The target was L-threonylcarbamoyladenylate synthase from Myxococcota, or possibly one domain of it: MAASEGVGVRRIVSERTALELLCLGEVVAVATESSFGLLADASNPRAVDRLFAAKHRESKGVGLIVPAFSAWERWVTEIPAHARLLAQRFWPGGLTIVLPAAHHVDTRLTQRGTIGVREAGPSAAARLARLSGLVLTATSANPPGAPAALDHVSAERALPGVWVAIGRAPGGLPSTLVALEGARGRLIREGAVARQAVGQVVALD

The starting binder was a nanobody, numbered here sequentially along its chain: QVQLQESGGGLVQAGGSLRLSCAASGSISSFNTVGWYRQAPGKQREFVAISATVFILYAGSVKGRFTISRDNAKNTVYLQMNSLEPEDTAVYYCNVRRRGLQYWGQGTQVTVSA

Here is the predicted structure of the unmutated complex.
């Protein structure tokens, strides 16, 4: 892998190179099913260090993209029945389920002891998770307050010095976030999956 | 649950060769990646080689001397180490990734004498 050695070296890379970089613990901006996100190996402390060095410092919690349906079981303390039903109904897709984080999860990736997880819909990010077998972080590639980056040129411009996988994202709403407490759900953010659709599976507050 | 058992380590003179093996309890065709890492005394564990379906990577210090390979029929990953140097002395660990989890072997000692 050729590292940047001077002025003018592009950091836009192929999906294959992005896969290699992620497996080595590097951070890569990659198209998701909505916009570009910052991906890093969630189990690698050095990758998490690089993630927080690359993203703007005001963000706290980070979502996770799992490589396969069953992979989330080791990243949360338990999976309630209605959480499993939500995943069965909406994954792969735009529903993020917020649950208490497993003991091994880097606390920088949590918010008040919880993490959001999803099996992402069709996208470069989903392919990279599947091919690598990694649980990958997913957080906004753009600075707070800036428009979402929808192509690799915009992503590179928004995050100078960050590796960017060549590609485009379709835009649209980000994932819906639902937290589960006992038998009920709390909708943190309505996004790609409508409140009414989530409510068909779990009673919402 | 993947169990890994390394073998093939030992003492060898500089310039010599060793072949490390890593036997897996499950089908290695199901692994997203397989790889080798090493740890010398007093140092951090470092990357040696990673093999995935679409790429193979080597650490710069071993490129051209070491080769990672797989034998799917035997569920075994290999590391062929040629032109060994005293600096290659370390415990070598097999690593695999499958569906969001990593698995490590117990390690095998490689000692290269001058």

The site combined helices and loops. On a target helix, binder V54 packed against R16, F55 against L19, E20 and C23, L57 against E20 and L24, and F47 against L24. Nearby, binder N32 hydrogen-bonded to the backbone of target R130. In CDR3, R97 formed a salt bridge with target D41, G100 made a backbone hydrogen bond with target G133, and L101 rested on target R74.

All structures and binding effects were computed, and none was measured. Each trial mutated the best design so far, called the template.

## Trial 1: N32Q+G100Y

Introducing N32Q+G100Y lowered the predicted affinity. Besides its hydrogen bond, binder N32 in CDR1 had packed on target S132 and G133, close to where G100 bound. The variant could not be placed reliably. Either the longer glutamine or the bulky tyrosine might have crowded this patch.

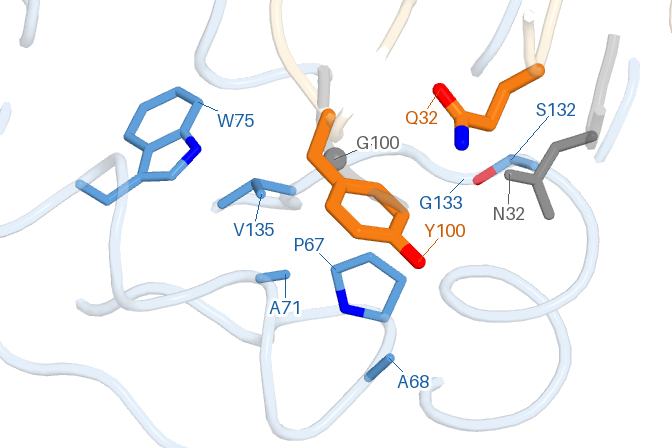
N32Q+G100Y near target W75, S132 and G133, with old side chains in gray, new ones in orange and target residues in blue. Throughout, dashed lines are the polar contacts of just the one model drawn; the text goes by what most predictions agree on, which may be fewer bonds.

## Trial 2: G100V

With G100V, the modelled association deteriorated sharply, and no dependable pose emerged. Glycine, lacking a side chain, had let the binder's backbone approach that of target G133. Branched valine probably obstructed that approach or disfavored the loop's shape.

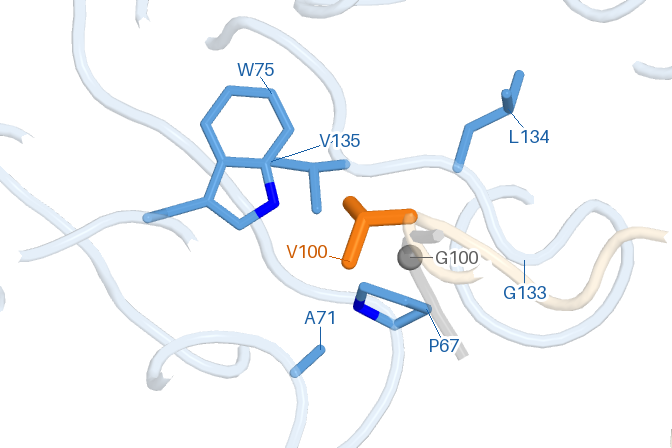
G100V laid onto the template's pose, near target P67, W75 and G133.

## Trial 3: N32M+F55N

Once N32M+F55N was in the sequence, predicted affinity was much lower and the pose uncertain. Methionine could not reproduce the side-chain hydrogen bonding of asparagine at target R130, while a small, polar asparagine was a poor substitute for the ring covering target L19, E20 and C23. Either loss could have been responsible.

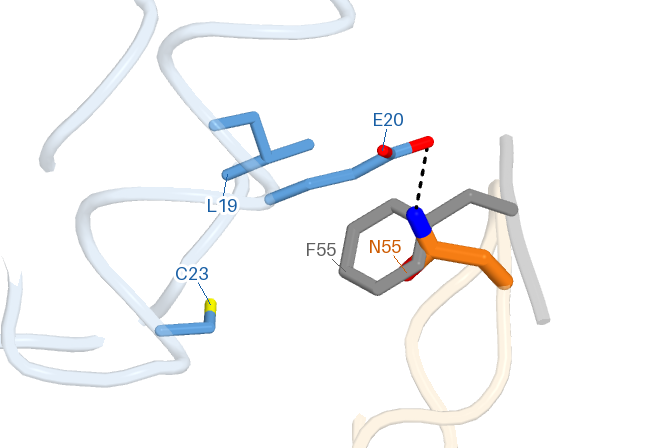
F55N beside target L19, E20 and C23.

## Trial 4: I50T+R99S

The I50T+R99S variant was expected to bind more weakly than the template. Binder I50 in CDR2 had only grazed target C23 and L24, and R99 in CDR3 had brushed target P67, S70, A71 and G133. Such light contacts did not explain why the variant lacked a settled pose.

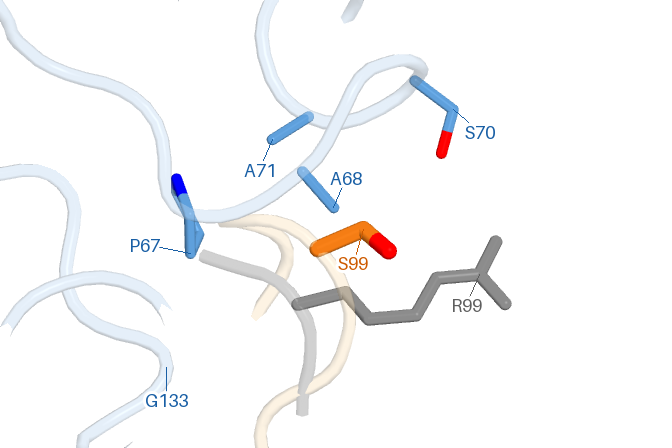
R99S near target P67, A68, S70 and A71.

## Trial 5: G100M

G100M rendered the binder far less sticky toward the target in the model, leaving no trustworthy pose. Methionine is unbranched and flexible, yet it fared as poorly as valine. The difficulty beside target G133 therefore seemed to go beyond branching.

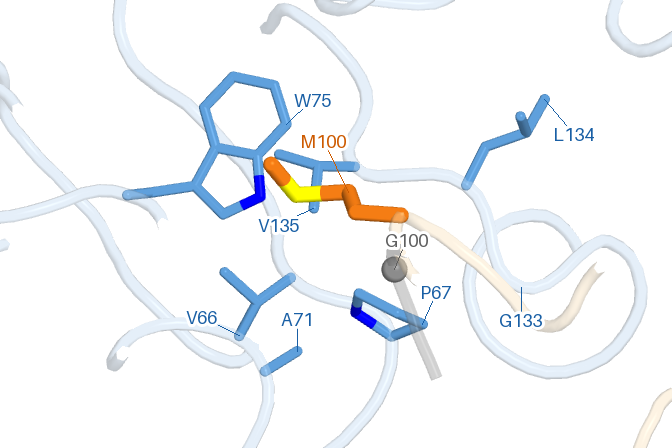
G100M laid onto the template's pose, near target A71, W75 and G133.

## Trial 6: L101G

Introducing L101G raised the predicted affinity. The leucine had packed on target R74, whereas glycine only skimmed R74 and G133. New hydrogen bonds appeared elsewhere, from binder R97 to target S43 and from binder Y103 to target R74. Removing the side chain may have let CDR3 settle into a better fit. This variant became the template.

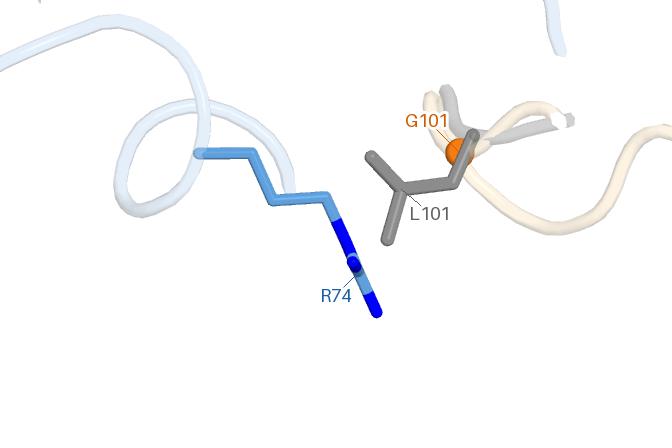
L101G beside target R74.

## Trial 7: R97Y+G101L

With R97Y+G101L, the computed association deteriorated greatly. Binder R97 had paired with target D41, hydrogen-bonded to S43 and packed on L134. Because G101L restored the original leucine, this variant was simply the starting design with R97Y. Its lack of a credible pose thus pointed to the tyrosine, which offered no positive charge to target D41.

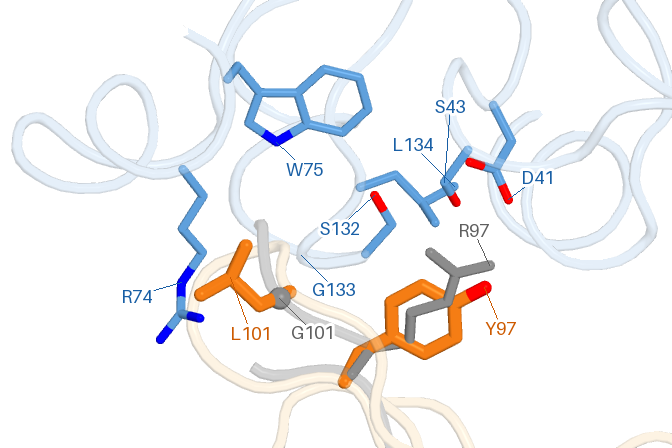
R97Y+G101L laid onto the template's pose, near target D41, S43, R74 and L134.

## Trial 8: R99N

Once R99N was in the sequence, predicted affinity was much higher. Asparagine packed on target A68, as arginine did in the template, and the backbone of binder G100 gained a hydrogen bond to target W75. The shorter, neutral residue, which is common in turns, may have helped present that backbone. The mutation was carried forward.

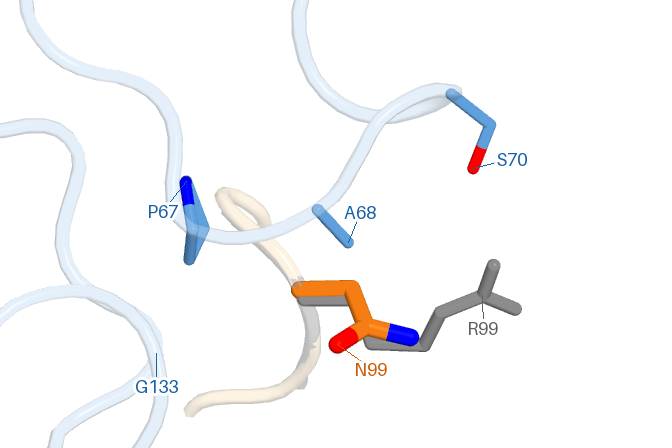
R99N near target P67, A68 and S70.

## Trial 9: R97H+G100A

The R97H+G100A variant was predicted to bind far more weakly, and its placement was unreliable. Histidine, short and mostly neutral, was unlikely to maintain the salt bridge with target D41. Alanine added a methyl group where the binder's backbone met target W75 and G133. Their effects could not be separated.

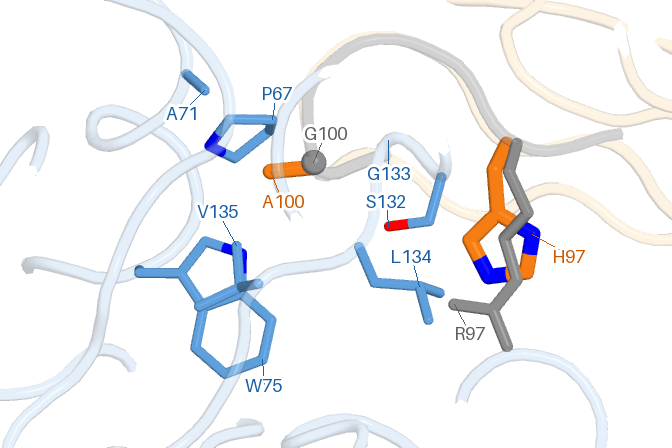
R97H+G100A near target W75, G133 and L134.

## Trial 10: G100F+Y103E

G100F+Y103E made the modelled binder much less sticky, with no convincing pose. Binder Y103 had hydrogen-bonded to target R74, and glutamate could in principle have paired with that arginine. Any such benefit may have been overwhelmed by placing a ring at position 100, although neither mutation was tested alone.

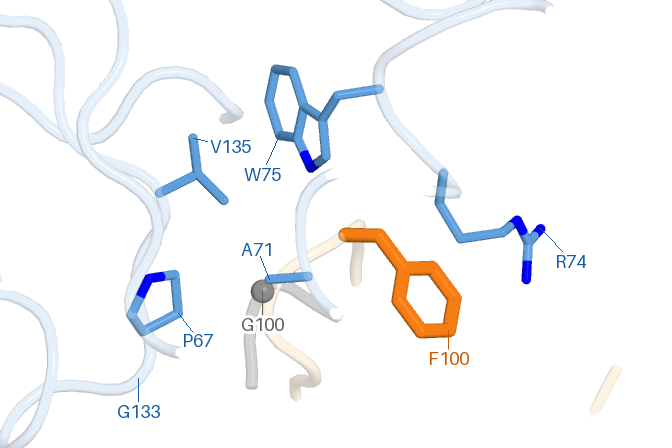
G100F near target A71, W75 and G133.

## Trial 11: R98L+G101W

Introducing R98L+G101W reduced the predicted affinity. Neither residue at binder position 98 made a lasting target contact. Tryptophan packed on target R74 and H104, where glycine had made little contact, but the hydrogen bond from binder R97 to target S43 disappeared. As with leucine, bulk at 101 may have shifted CDR3, though R98L could also have contributed.

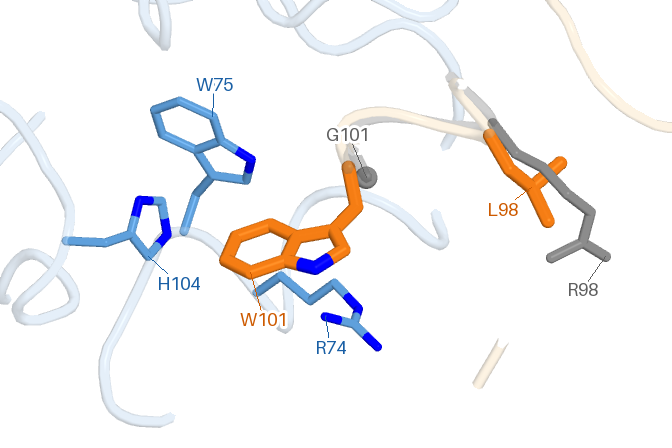
R98L+G101W with target R74, W75 and H104.

## Trial 12: I28T+L57I

With I28T+L57I, the predicted association improved. Binder position 28 in CDR1 had no persistent target contact before or after, and I57 in CDR2 packed on target E20 and L24 just as leucine had. Binder T33 gained packing against target S132. These modest changes did not reveal which mutation helped, and both entered the template.

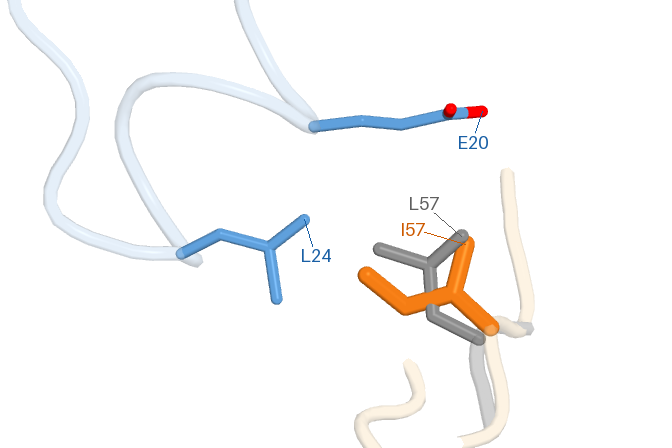
L57I beside target E20 and L24.

## Trial 13: Q102H

Once Q102H was in the sequence, computed affinity was far lower. In CDR3, histidine packed on target S43, which glutamine had scarcely reached. Binder I50 gained packing on target L24, and binder T33 exchanged its packing on target S132 for a hydrogen bond to that residue's backbone. The contacts did not account for so large a loss.

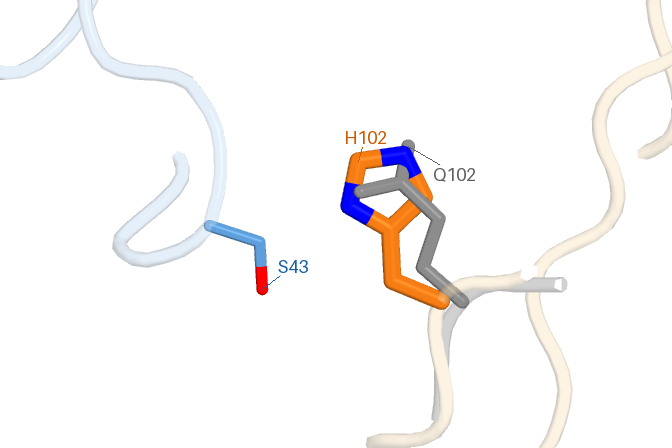
Q102H beside target S43.

## Trial 14: N99I+G100D

The N99I+G100D variant was expected to bind much more weakly than the template, and its pose was unresolved. Isoleucine put a branched hydrophobic group at target A68, while aspartate brought bulk and charge to the backbone contacts with target W75 and G133. Either might have distorted CDR3.

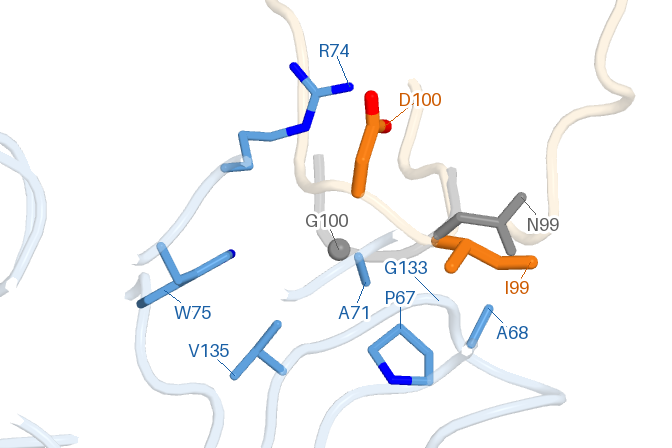
N99I+G100D laid onto the template's pose, near target A68, W75 and G133.

## Trial 15: F55L

F55L left the binder far less sticky in the prediction. Leucine still packed on target L19 and E20, but touched R16 in place of C23. Binder T53 gained packing and a hydrogen bond at target L131, and T33 again traded packing on target S132 for a hydrogen bond. These additions apparently could not replace a broad aromatic ring lying along the helix.

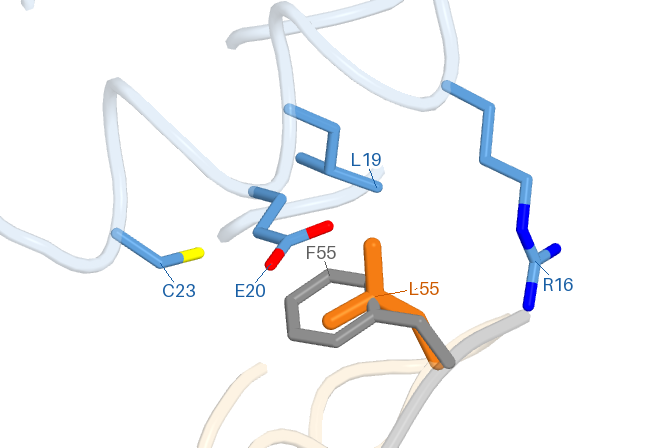
F55L with target R16, L19, E20 and C23.

## Trial 16: G100D

Introducing G100D alone greatly lowered the predicted affinity and gave no reliable pose, so it was sufficient to explain trial 14. Charged and hydrophobic replacements had now fared alike, suggesting that the backbone bonds to target W75 and G133 depended on glycine's small size or flexibility.

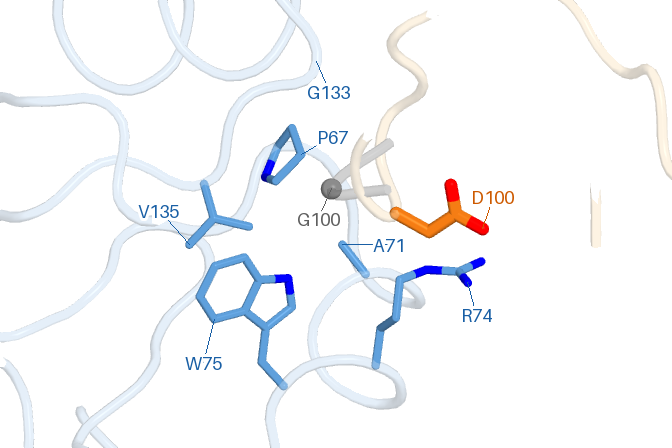
G100D laid onto the template's pose, near target A71, W75 and G133.

## Trial 17: V54D+N99G

With V54D+N99G, the modelled association deteriorated steeply and the pose became uncertain. Binder V54 in CDR2 had hydrogen-bonded through its backbone to target R16. Aspartate might have attracted that arginine, but target E20 lay nearby and could have repelled it. Glycine also removed the side chain at target A68, so the cause remained ambiguous.

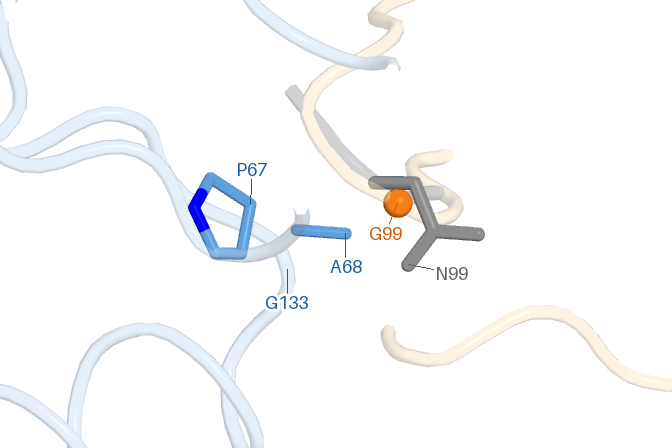
N99G near target P67, A68 and G133.

## Trial 18: I50H+R97A

Once I50H+R97A was in the sequence, predicted affinity was much lower, with no firm pose. Histidine placed a polar ring near target C23 and L24, and alanine removed the side chain that paired with target D41 and packed on L134. Losing the arginine was a plausible cause, consistent with trial 7, but I50H may have added to it.

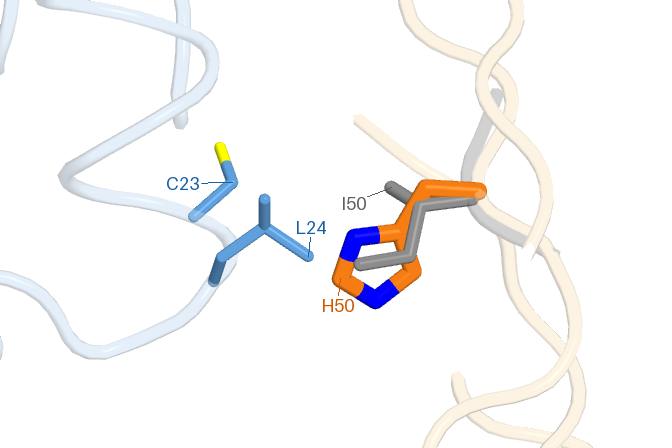
I50H laid onto the template's pose, beside target C23 and L24.

## The resulting design

The best design came from trial 12 and carried I28T+L57I+R99N+L101G: QVQLQESGGGLVQAGGSLRLSCAASGSTSSFNTVGWYRQAPGKQREFVAISATVFIIYAGSVKGRFTISRDNAKNTVYLQMNSLEPEDTAVYYCNVRRNGGQYWGQGTQVTVSA

It was predicted to bind far better than the starting nanobody, through a confidently modelled interface that also included a hydrogen bond from binder Q1 to target R74.

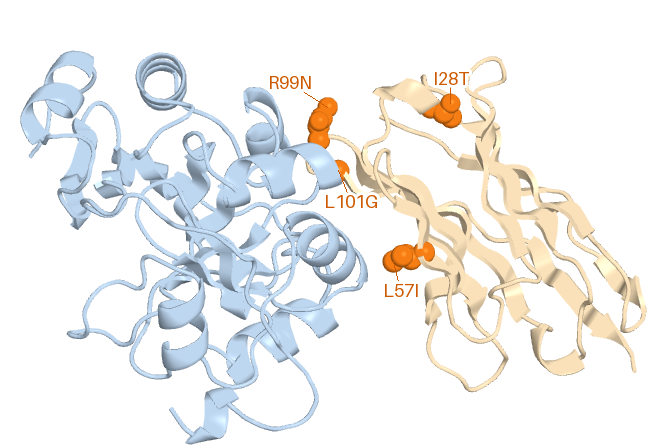
The final complex, with the target in pale blue, the binder in pale orange and side chains that differ from the start as orange spheres.

## What the target wanted

In CDR3, the predictions favored arginine at 97, pairing with target D41 and packing on L134, and glycine at 100, bonding through its backbone to target W75 and G133. Asparagine at 99 and glycine at 101 suited the loop around that contact, with Y103 hydrogen-bonding to target R74.

Along the target helix from R16 to L24, they favored aromatic F55, flanked by hydrophobic F47, V54 and I57. Binder N32 and T33 covered target R130 to G133, although their individual importance was not established.

The changes to avoid were any side chain at 100, loss of the arginine at 97, a smaller residue at 55, histidine at 102 and probably bulk at 101. Added packing alone did not ensure stronger predicted binding, and both single mutations that helped made a CDR3 side chain smaller.